Editing a minibinder against methionyl-tRNA formyltransferase

The target is methionyl-tRNA formyltransferase from Pseudomonadota.

Target sequence: MTAPLRIIFAGTPEFAATSLASLLKTSHDIVAVYTQPDRPAGRGRKLTASPVKQLALEHNLPVIQPLSLKTESAQAELADFNADLMIVVAYGLILPKIVLDTPRFGCINVHASLLPRWRGAAPIHRALLAGDQETGITIMQMDVGLDTGNMLCKSTTPIYDTDTSQSLHDRLAALGAETLLQSLDQLAEALG

Starting binder sequence: QSFYDFFYPFPALKGDIIYWFFAELEDNEIYYPKVAVNEDGEVVEEIEFESDEELERALEEFLQ

Backbone model:
């Protein structure tokens, strides 16, 4: 591996927190953590910090919670981190082109399905409820300057008859983190 | 448009109200609520959509 990357991590649910935890074990510098604002959750609809926010605070990482990345002020704040790469895992905000182009090497996304199947919301639950026999992780390079899509990486897992949404979620979260780290090694070599 | 730009929950601000569009699992069924939260953190509206497609359409109309 060459020099550590300066990484912006963007993510919200437990699925994303597993990837952040794995990144924190690497030599890369997590310079900021973007996550959605605290949201109503559970029966009482109490405002609740995301799992990603909880993990970031435990590690004293900067937490940024914009309502939108479409404003000039949000875009300027993101640019000021001088990131090499932005990693997006189940973040839930629209990333305008200017944001995608701001990190030196662009943005990558981790999605919990074998794209194009189950594009959009709740890919883990939808695969299970549809009776799919397999699913997996798809990693895509989001930077327009790399519009060839050459960083696409997939990892598969069977869906067992005994799976619940929770067991499949946990297995895909681990697989997503592993696939992400493999993709970072490949990206660092391609850029080096 | 790009599917990796969309992940639930999705917050959308109108006036002083934040509208959350998300999916949640309860009793092995997926629900698609819209929950409106005021400045004091109180829920002032909750609506359920019947499908992911209905929720996505409502969100697109809300954002225009």
């Amino acid at each position: 591996m060459t020099a550590p990357l300066r990484i912006i991590f963007a993510g919200t649910p437990e699925f994303a927190a597993t990837s952040l935890a794995s990144l924190l074990k690497t030599s890369h510098d997590i310079v900021a953590v973007y996550t959605q604002p605290d949201r109503p959750a559970g029966r009482g609809r109490k405002l609740t910090a995301s799992p990603v926010k909880q993990l970031a605070l435990e590690h004293n990482l900067p937490v940024i919670q914009p309502l939108s990345l479409k404003t000039e002020s949000a875009q300027a704040e993101l640019a000021d981190f001088n990131a090499d790469l932005m990693i997006v895992v189940a973040y839930g905000l629209i990333l305008p082109k200017i944001v995608l182009d701001t990190p030196r090497f662009g943005c990558i996304n981790v999605h919990a399905s074998l794209l194009p199947r189950w594009r959009g919301a709740a890919p883990i639950h939808r695969a299970l409820l549809a009776g799919d026999q397999e699913t997996g992780i798809t990693i895509m390079q989001m930077d327009v300057g790399l519009d060839t899509g050459n960083m696409l990486c997939k990892s598969t897992t069977p869906i067992y008859d005994t799976d619940t949404s929770q067991s499949l979620h946990d297995r895909l979260a681990a697989l997503g983190a592993e696939t992400l780290l493999q993709s970072l090694d490949q990206l660092a070599e391609a850029l080096g | 448009q790009s599917f990796y730009d969309f992940f639930y929950p999705f917050p959308a601000l109108k006036g002083d109200i934040i509208y959350w569009f998300f999916a949640e699992l309860e009793d092995n069924e997926i629900y698609y609520p819209k929950v409106a939260v005021n400045e004091d953190g109180e829920v002032v509206e909750e609506i359920e959509f019947e499908s992911d497609e209905e929720l996505e359409r409502a969100l697109e109309e809300f954002l225009q």

All structures and binding outcomes here are computed predictions, not laboratory measurements.

Step 1 makes p.Phe3Tyr and p.Trp20Phe in the starting binder, which has no reliable placement on the target and so no assignable contacts. The predicted effect on binding is detrimental, and the start remains the running best. The variant cannot be placed either, so contacts offer no explanation.

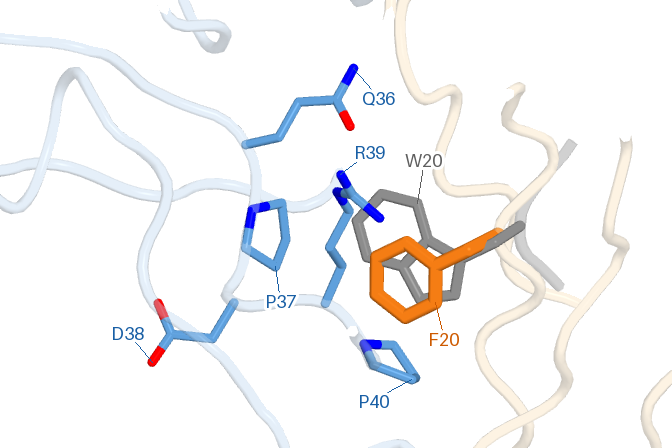
Binder edit p.Trp20Phe near target Gln36 through Pro40, with the old side chain gray, the new one orange and target residues blue. Each close-up shows one of several predicted models, with close polar atoms joined by dashes; the text follows the consensus of the predictions, so the two can differ.

Step 2 combines p.Phe3Tyr, in a loop, with p.Phe6Val and p.Pro9Ser in the first strand; the old contacts are again unknown. The bottom line is improved predicted binding, and all three edits carry forward. The binder now has a defined position: Tyr3 rests against target Ser165 and His169, Val6 meets that same histidine, and Ser9 hydrogen-bonds to target Gln36 through backbone and side chain. Replacing proline may help the strand pair with the target, though no edit is isolated.

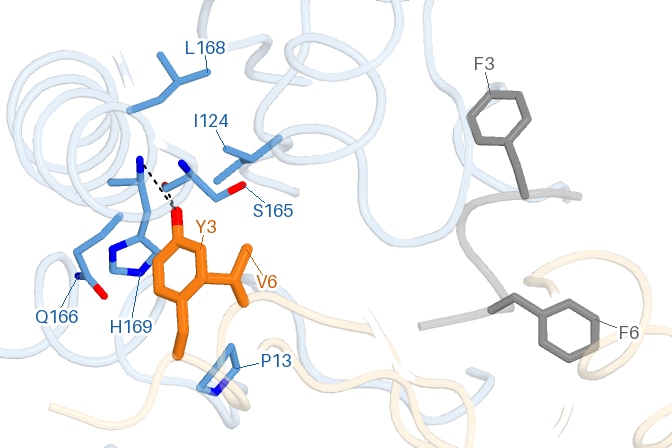
Edits p.Phe3Tyr and p.Phe6Val near target Pro13, Ser165 and His169, with the old binder laid onto the new pose.

Step 3 tries p.Ser9Phe and p.Trp20Phe. Ser9 bonds to target Gln36, while Trp20, in the second strand, covers target Gln36, Pro37, Arg39 and Pro40. With these edits, predicted binding goes down sharply, and neither is kept. No dependable pose remains, plausibly because the serine hydroxyl is gone and a smaller ring at position 20 covers less surface.

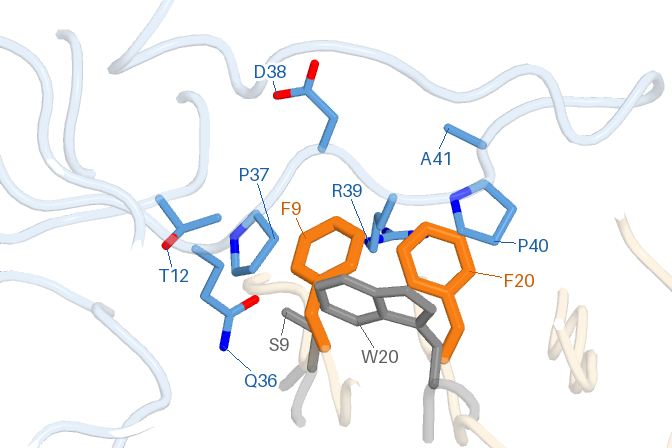
Edits p.Trp20Phe and p.Ser9Phe, laid onto the earlier pose, near target Gln36 through Ala41.

Step 4 makes p.Glu26Tyr in the second strand, where the glutamate forms a salt bridge with target Arg43. Engagement is predicted to be enhanced, and the edit stays. Tyr26 lies against target Gly42 and Arg43 and hydrogen-bonds to their backbone, which may suit this loop better than an exposed charge pair. Elsewhere, binder Val6 gains contact with target Arg39 as binder Tyr4 loses it, and binder Phe22 reaches target Arg45.

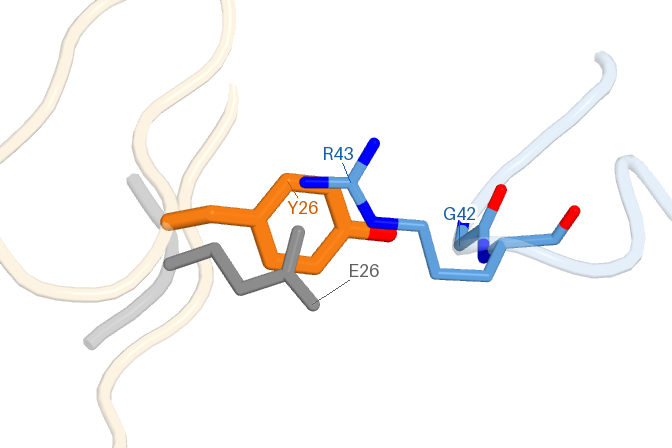
Edit p.Glu26Tyr beside target Gly42 and Arg43.

Step 5 pairs p.Ser9Tyr with p.Ile18Thr. Ser9 bonds to target Gln36, and Ile18, in the second strand, touches target Leu67. Set against the running best, the variant is a far weaker predicted binder and is dropped. It has no trustworthy placement. Tyrosine may be too bulky for the serine's site, and threonine offers the leucine less nonpolar surface; either could be responsible.

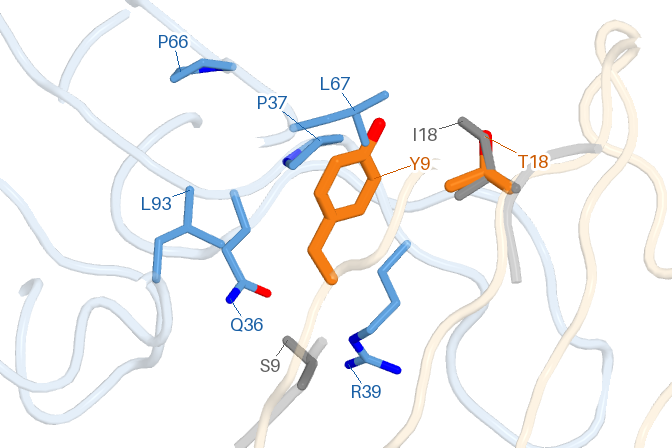
Edits p.Ser9Tyr and p.Ile18Thr, laid onto the earlier pose, near target Gln36, Arg39 and Leu67.

Step 6 introduces p.Trp20Ser and p.Gly41Ile. Trp20 spreads over target Gln36, Pro37, Arg39 and Pro40, while the binder's loop residue Gly41 only grazes target Leu47. The computed effect on binding is strongly detrimental, so the running best stands. The pose becomes uncertain. Losing the broad indole ring is a likely cause, although isoleucine could also strain the loop.

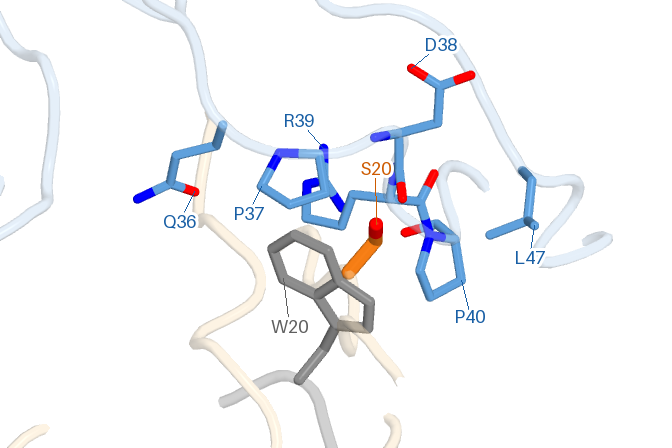
Edit p.Trp20Ser, laid onto the earlier pose, near target Gln36 through Pro40 and Leu47.

Step 7 makes p.Asp52Leu in the binder's helix, where the aspartate has no consistent target partner. The bottom line is better predicted binding, and the edit is retained. Leu52 leans on target Arg126, and binder Phe22 gains target Pro40. Arginine has a hydrocarbon stem beneath its charge, which probably gives leucine a useful surface.

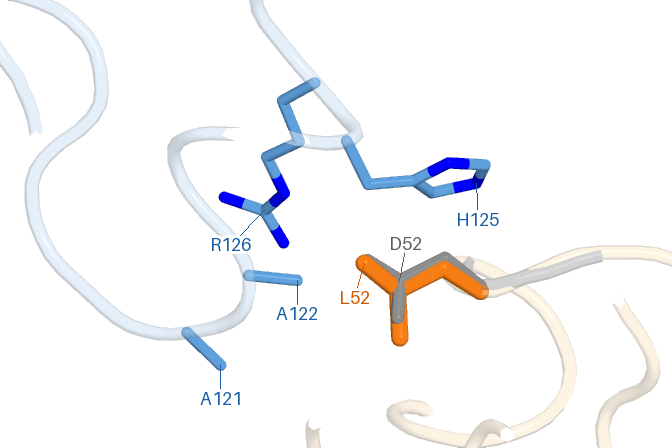
Edit p.Asp52Leu near target His125 and Arg126, with the old binder laid onto the new pose.

Step 8 applies p.Asp5Ile and p.Ala23Ile in the first and second strands. Asp5 just brushes target His169, and Ala23 makes no lasting contact. Predicted binding goes up markedly, and both edits carry forward. Ile5 sits against target His169 and Ile23 against target His125. Binder Phe7 also gains target Ser165 and His169, and binder Trp20 gains target Asp38. Isoleucine favors strands and can cover histidine rings, so both effects may contribute.

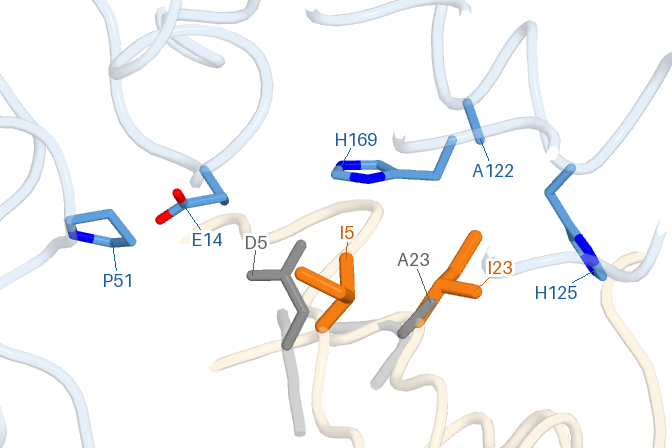
Edits p.Asp5Ile and p.Ala23Ile near target His125 and His169.

Step 9 joins p.Pro11Ala to p.Leu25Glu in the same two strands. Pro11 touches target Gln36, Leu67 and Leu93, and Leu25 touches target Ser165 and Gln166. If the binder takes on both, its engagement is expected to be enhanced, making this the running best. Ala11 keeps the Gln36 contact and forms a backbone-to-backbone hydrogen bond with target Gly92, while Glu25 bonds to target Ser165. Binder Tyr4 also gains a bond to target Arg39. Alanine supplies the backbone NH that proline lacks, which may explain part of the gain.

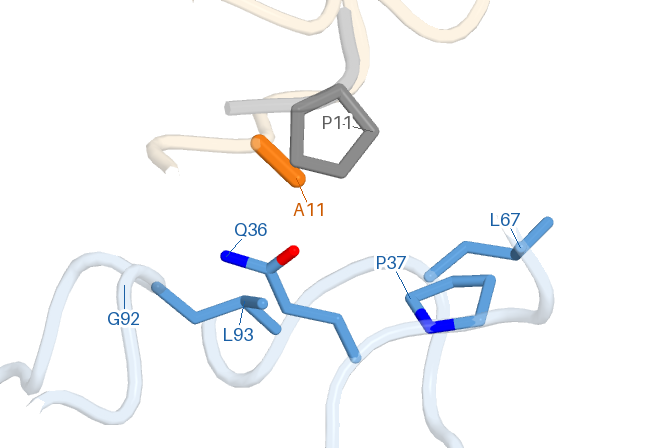
Edit p.Pro11Ala near target Gln36, Leu67, Gly92 and Leu93.

Step 10 makes p.Arg57Lys at a helix position with no persistent target contact. The variant is predicted to bind about as well as the running best and is not adopted. Lysine finds no partner either, so exchanging positive residues here probably matters little.

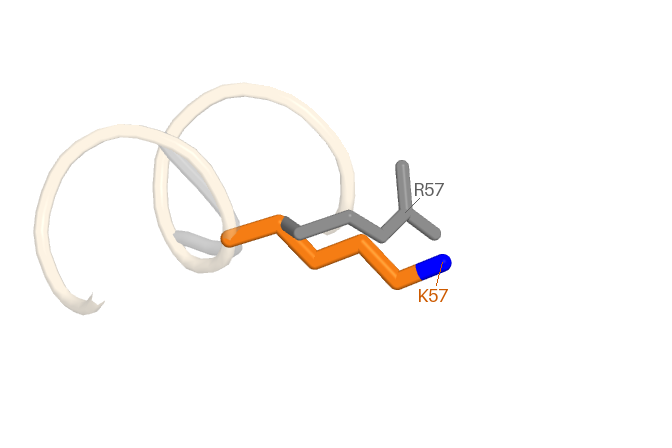
Edit p.Arg57Lys, with no target residue close enough to draw.

Step 11 tests p.Ser9Asp and p.Ala11Pro. Both old residues meet target Gln36, and Ala11 also bonds to target Gly92. The effect on modelled binding is severely detrimental, and the pair is discarded. The binder can no longer be placed reliably. Proline presumably removes the Gly92 bond, but earlier designs held a pose with Pro11, which casts suspicion on Asp9 as well.

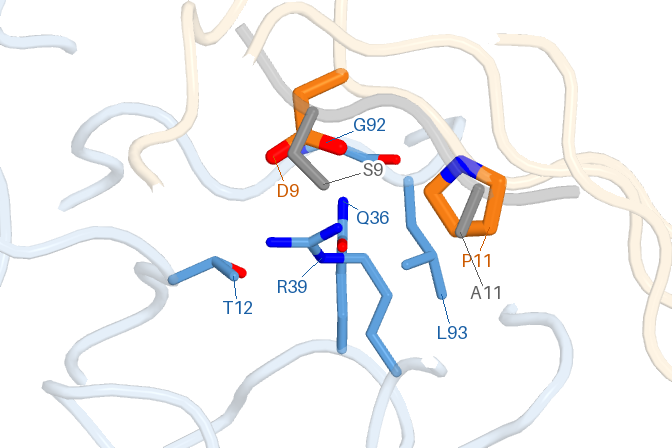
Edits p.Ser9Asp and p.Ala11Pro, laid onto the earlier pose, near target Gln36, Arg39 and Gly92.

Step 12 makes p.Phe10Gln and p.Ile23Thr, replacing strand residues that rest on target Ile94 and His125, respectively. The bottom line is much poorer predicted binding, and neither edit is kept. The binder shifts, Gln10 bonds to the backbone of target Gly92, and Thr23 holds no steady contact. The new hydrogen bond apparently cannot repay the lost nonpolar packing.

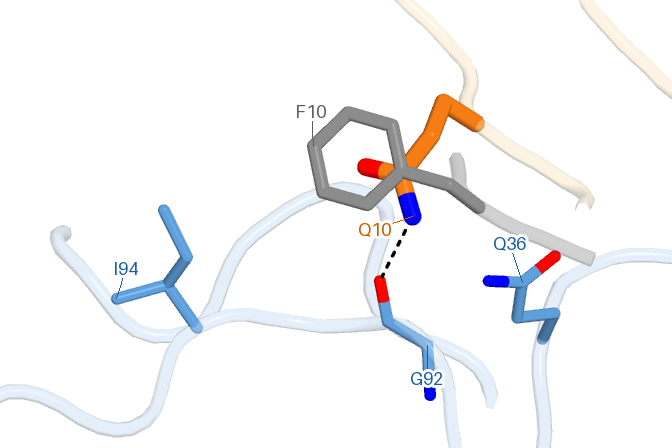
Edit p.Phe10Gln near target Gln36, Gly92 and Ile94.

Step 13 tries p.Glu56Asp in the helix, where the glutamate forms a salt bridge with target Arg126. Predicted binding stays roughly put, and the running best is unchanged. Asp56 makes the same bridge, suggesting that either side chain length serves.

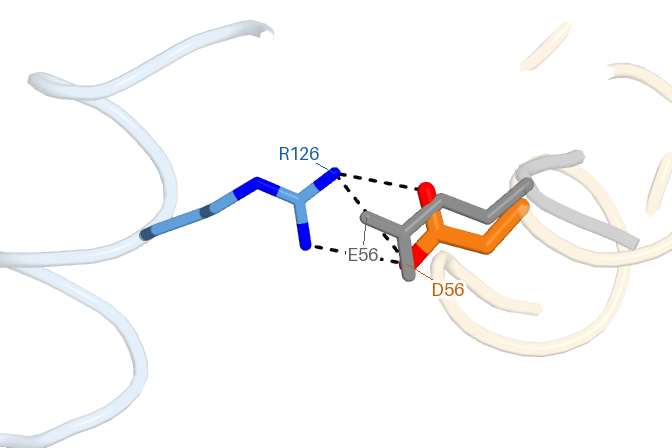
Edit p.Glu56Asp beside target Arg126.

Step 14 combines p.Phe7Gln with p.Glu25Asn. Phe7, in the first strand, nestles against target Ile124, His125 and Leu128, and Glu25 bonds to target Ser165. Engagement is predicted to be impaired, so both edits are left behind. Gln7 and Asn25 each bond to target Ser165, while binder Val6 loses target Pro13. Since position 25 keeps its bond, uncovering the largely nonpolar helical patch seems the likelier cost.

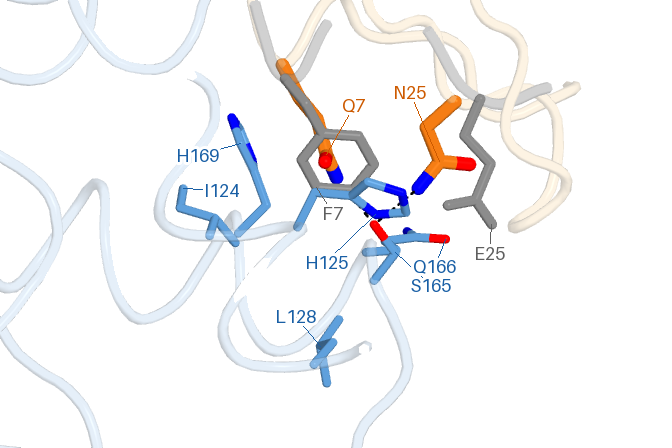
Edits p.Phe7Gln and p.Glu25Asn near target Ile124, His125, Leu128 and Ser165.

Step 15 introduces p.Val6Tyr and p.Ile23Ala, where Val6 touches target Pro13 and Ile23 touches target His125. Against the running best, this variant is a much weaker binder in the prediction and is set aside. The pose moves, with Tyr6 against target Gln166 and His169 and Ala23 lacking a stable partner. The larger ring may displace the binder, while alanine is probably too short to reach target His125.

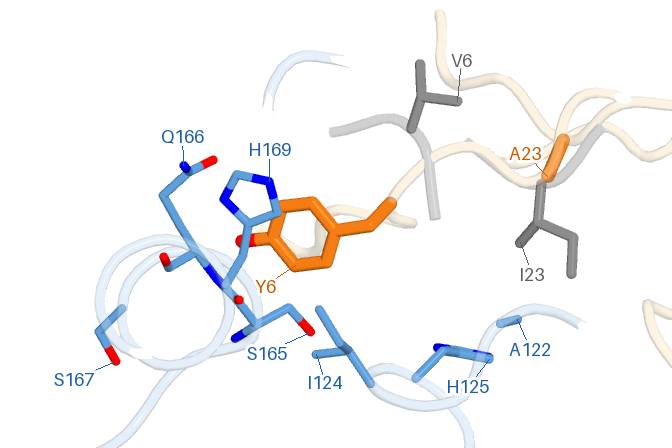
Edits p.Val6Tyr and p.Ile23Ala near target His125, Gln166 and His169.

Step 16 pairs p.Pro33Gly with p.Glu56Asp. Pro33, in the third strand, skims target Arg45, and Glu56 bridges to target Arg126. The predicted effect on binding is favorable, and both edits are kept. Gly33 has no regular contact, and Asp56 preserves the bridge. Binder Ser9 gains a bond to target Arg39 as binder Tyr4 loses one, and binder Glu24 bonds to the backbone of target Gly42. Because p.Glu56Asp alone is about neutral, the glycine probably makes the difference, perhaps by letting the strands settle; its own contacts do not explain it.

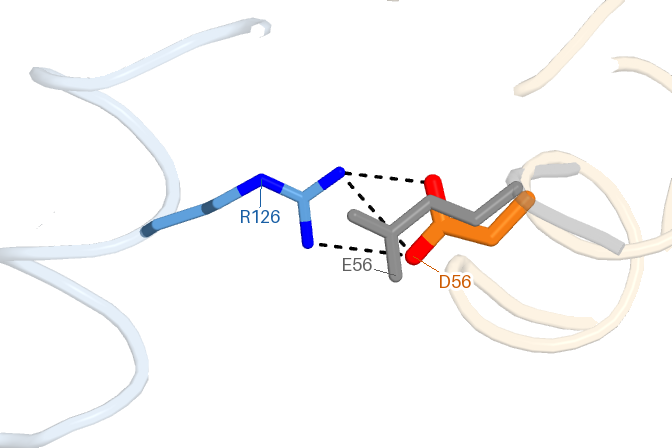
Edit p.Glu56Asp next to target Arg126.

The design from step 16 is the overall best, with a confidently modelled interface and far better predicted binding than the start.

Final binder sequence: QSYYIVFYSFAALKGDIIYWFFIEEYDNEIYYGKVAVNEDGEVVEEIEFESLEELDRALEEFLQ

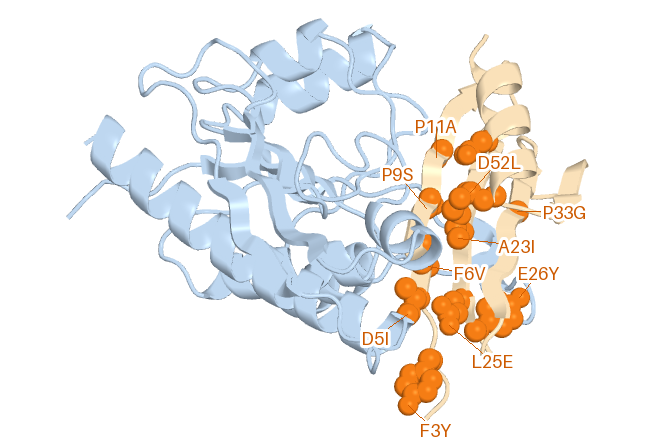
The whole final complex, with the target pale blue, the binder pale orange and side chains that differ from the start as orange spheres.

The predictions favor a binder whose first two strands carry most of the interface. Near target Gln36 and Gly92, they prefer small residues with backbones free to hydrogen-bond, Ser9 and Ala11, alongside the broad ring of binder Trp20. They favor nonpolar side chains elsewhere: Ile5 on target His169, compact Val6 on target Pro13, Phe7 on target Ile124 and Leu128, Phe10 on target Ile94, Ile23 on target His125 and Leu52 on target Arg126. Binder Tyr26 suits target Gly42 and Arg43, binder Glu25 bonds to target Ser165, and acids at binder positions 24, 27, 46 and 56 pair with the target's arginines. Glycine appears preferable to proline at position 33.

The predictions argue against bulky or acidic residues at binder position 9, proline at 9 or 11, a large ring at 6, smaller residues at 20 or 23, and polar replacements at 7, 10 or 18. These warnings come from combined edits, so each individual position remains an inference.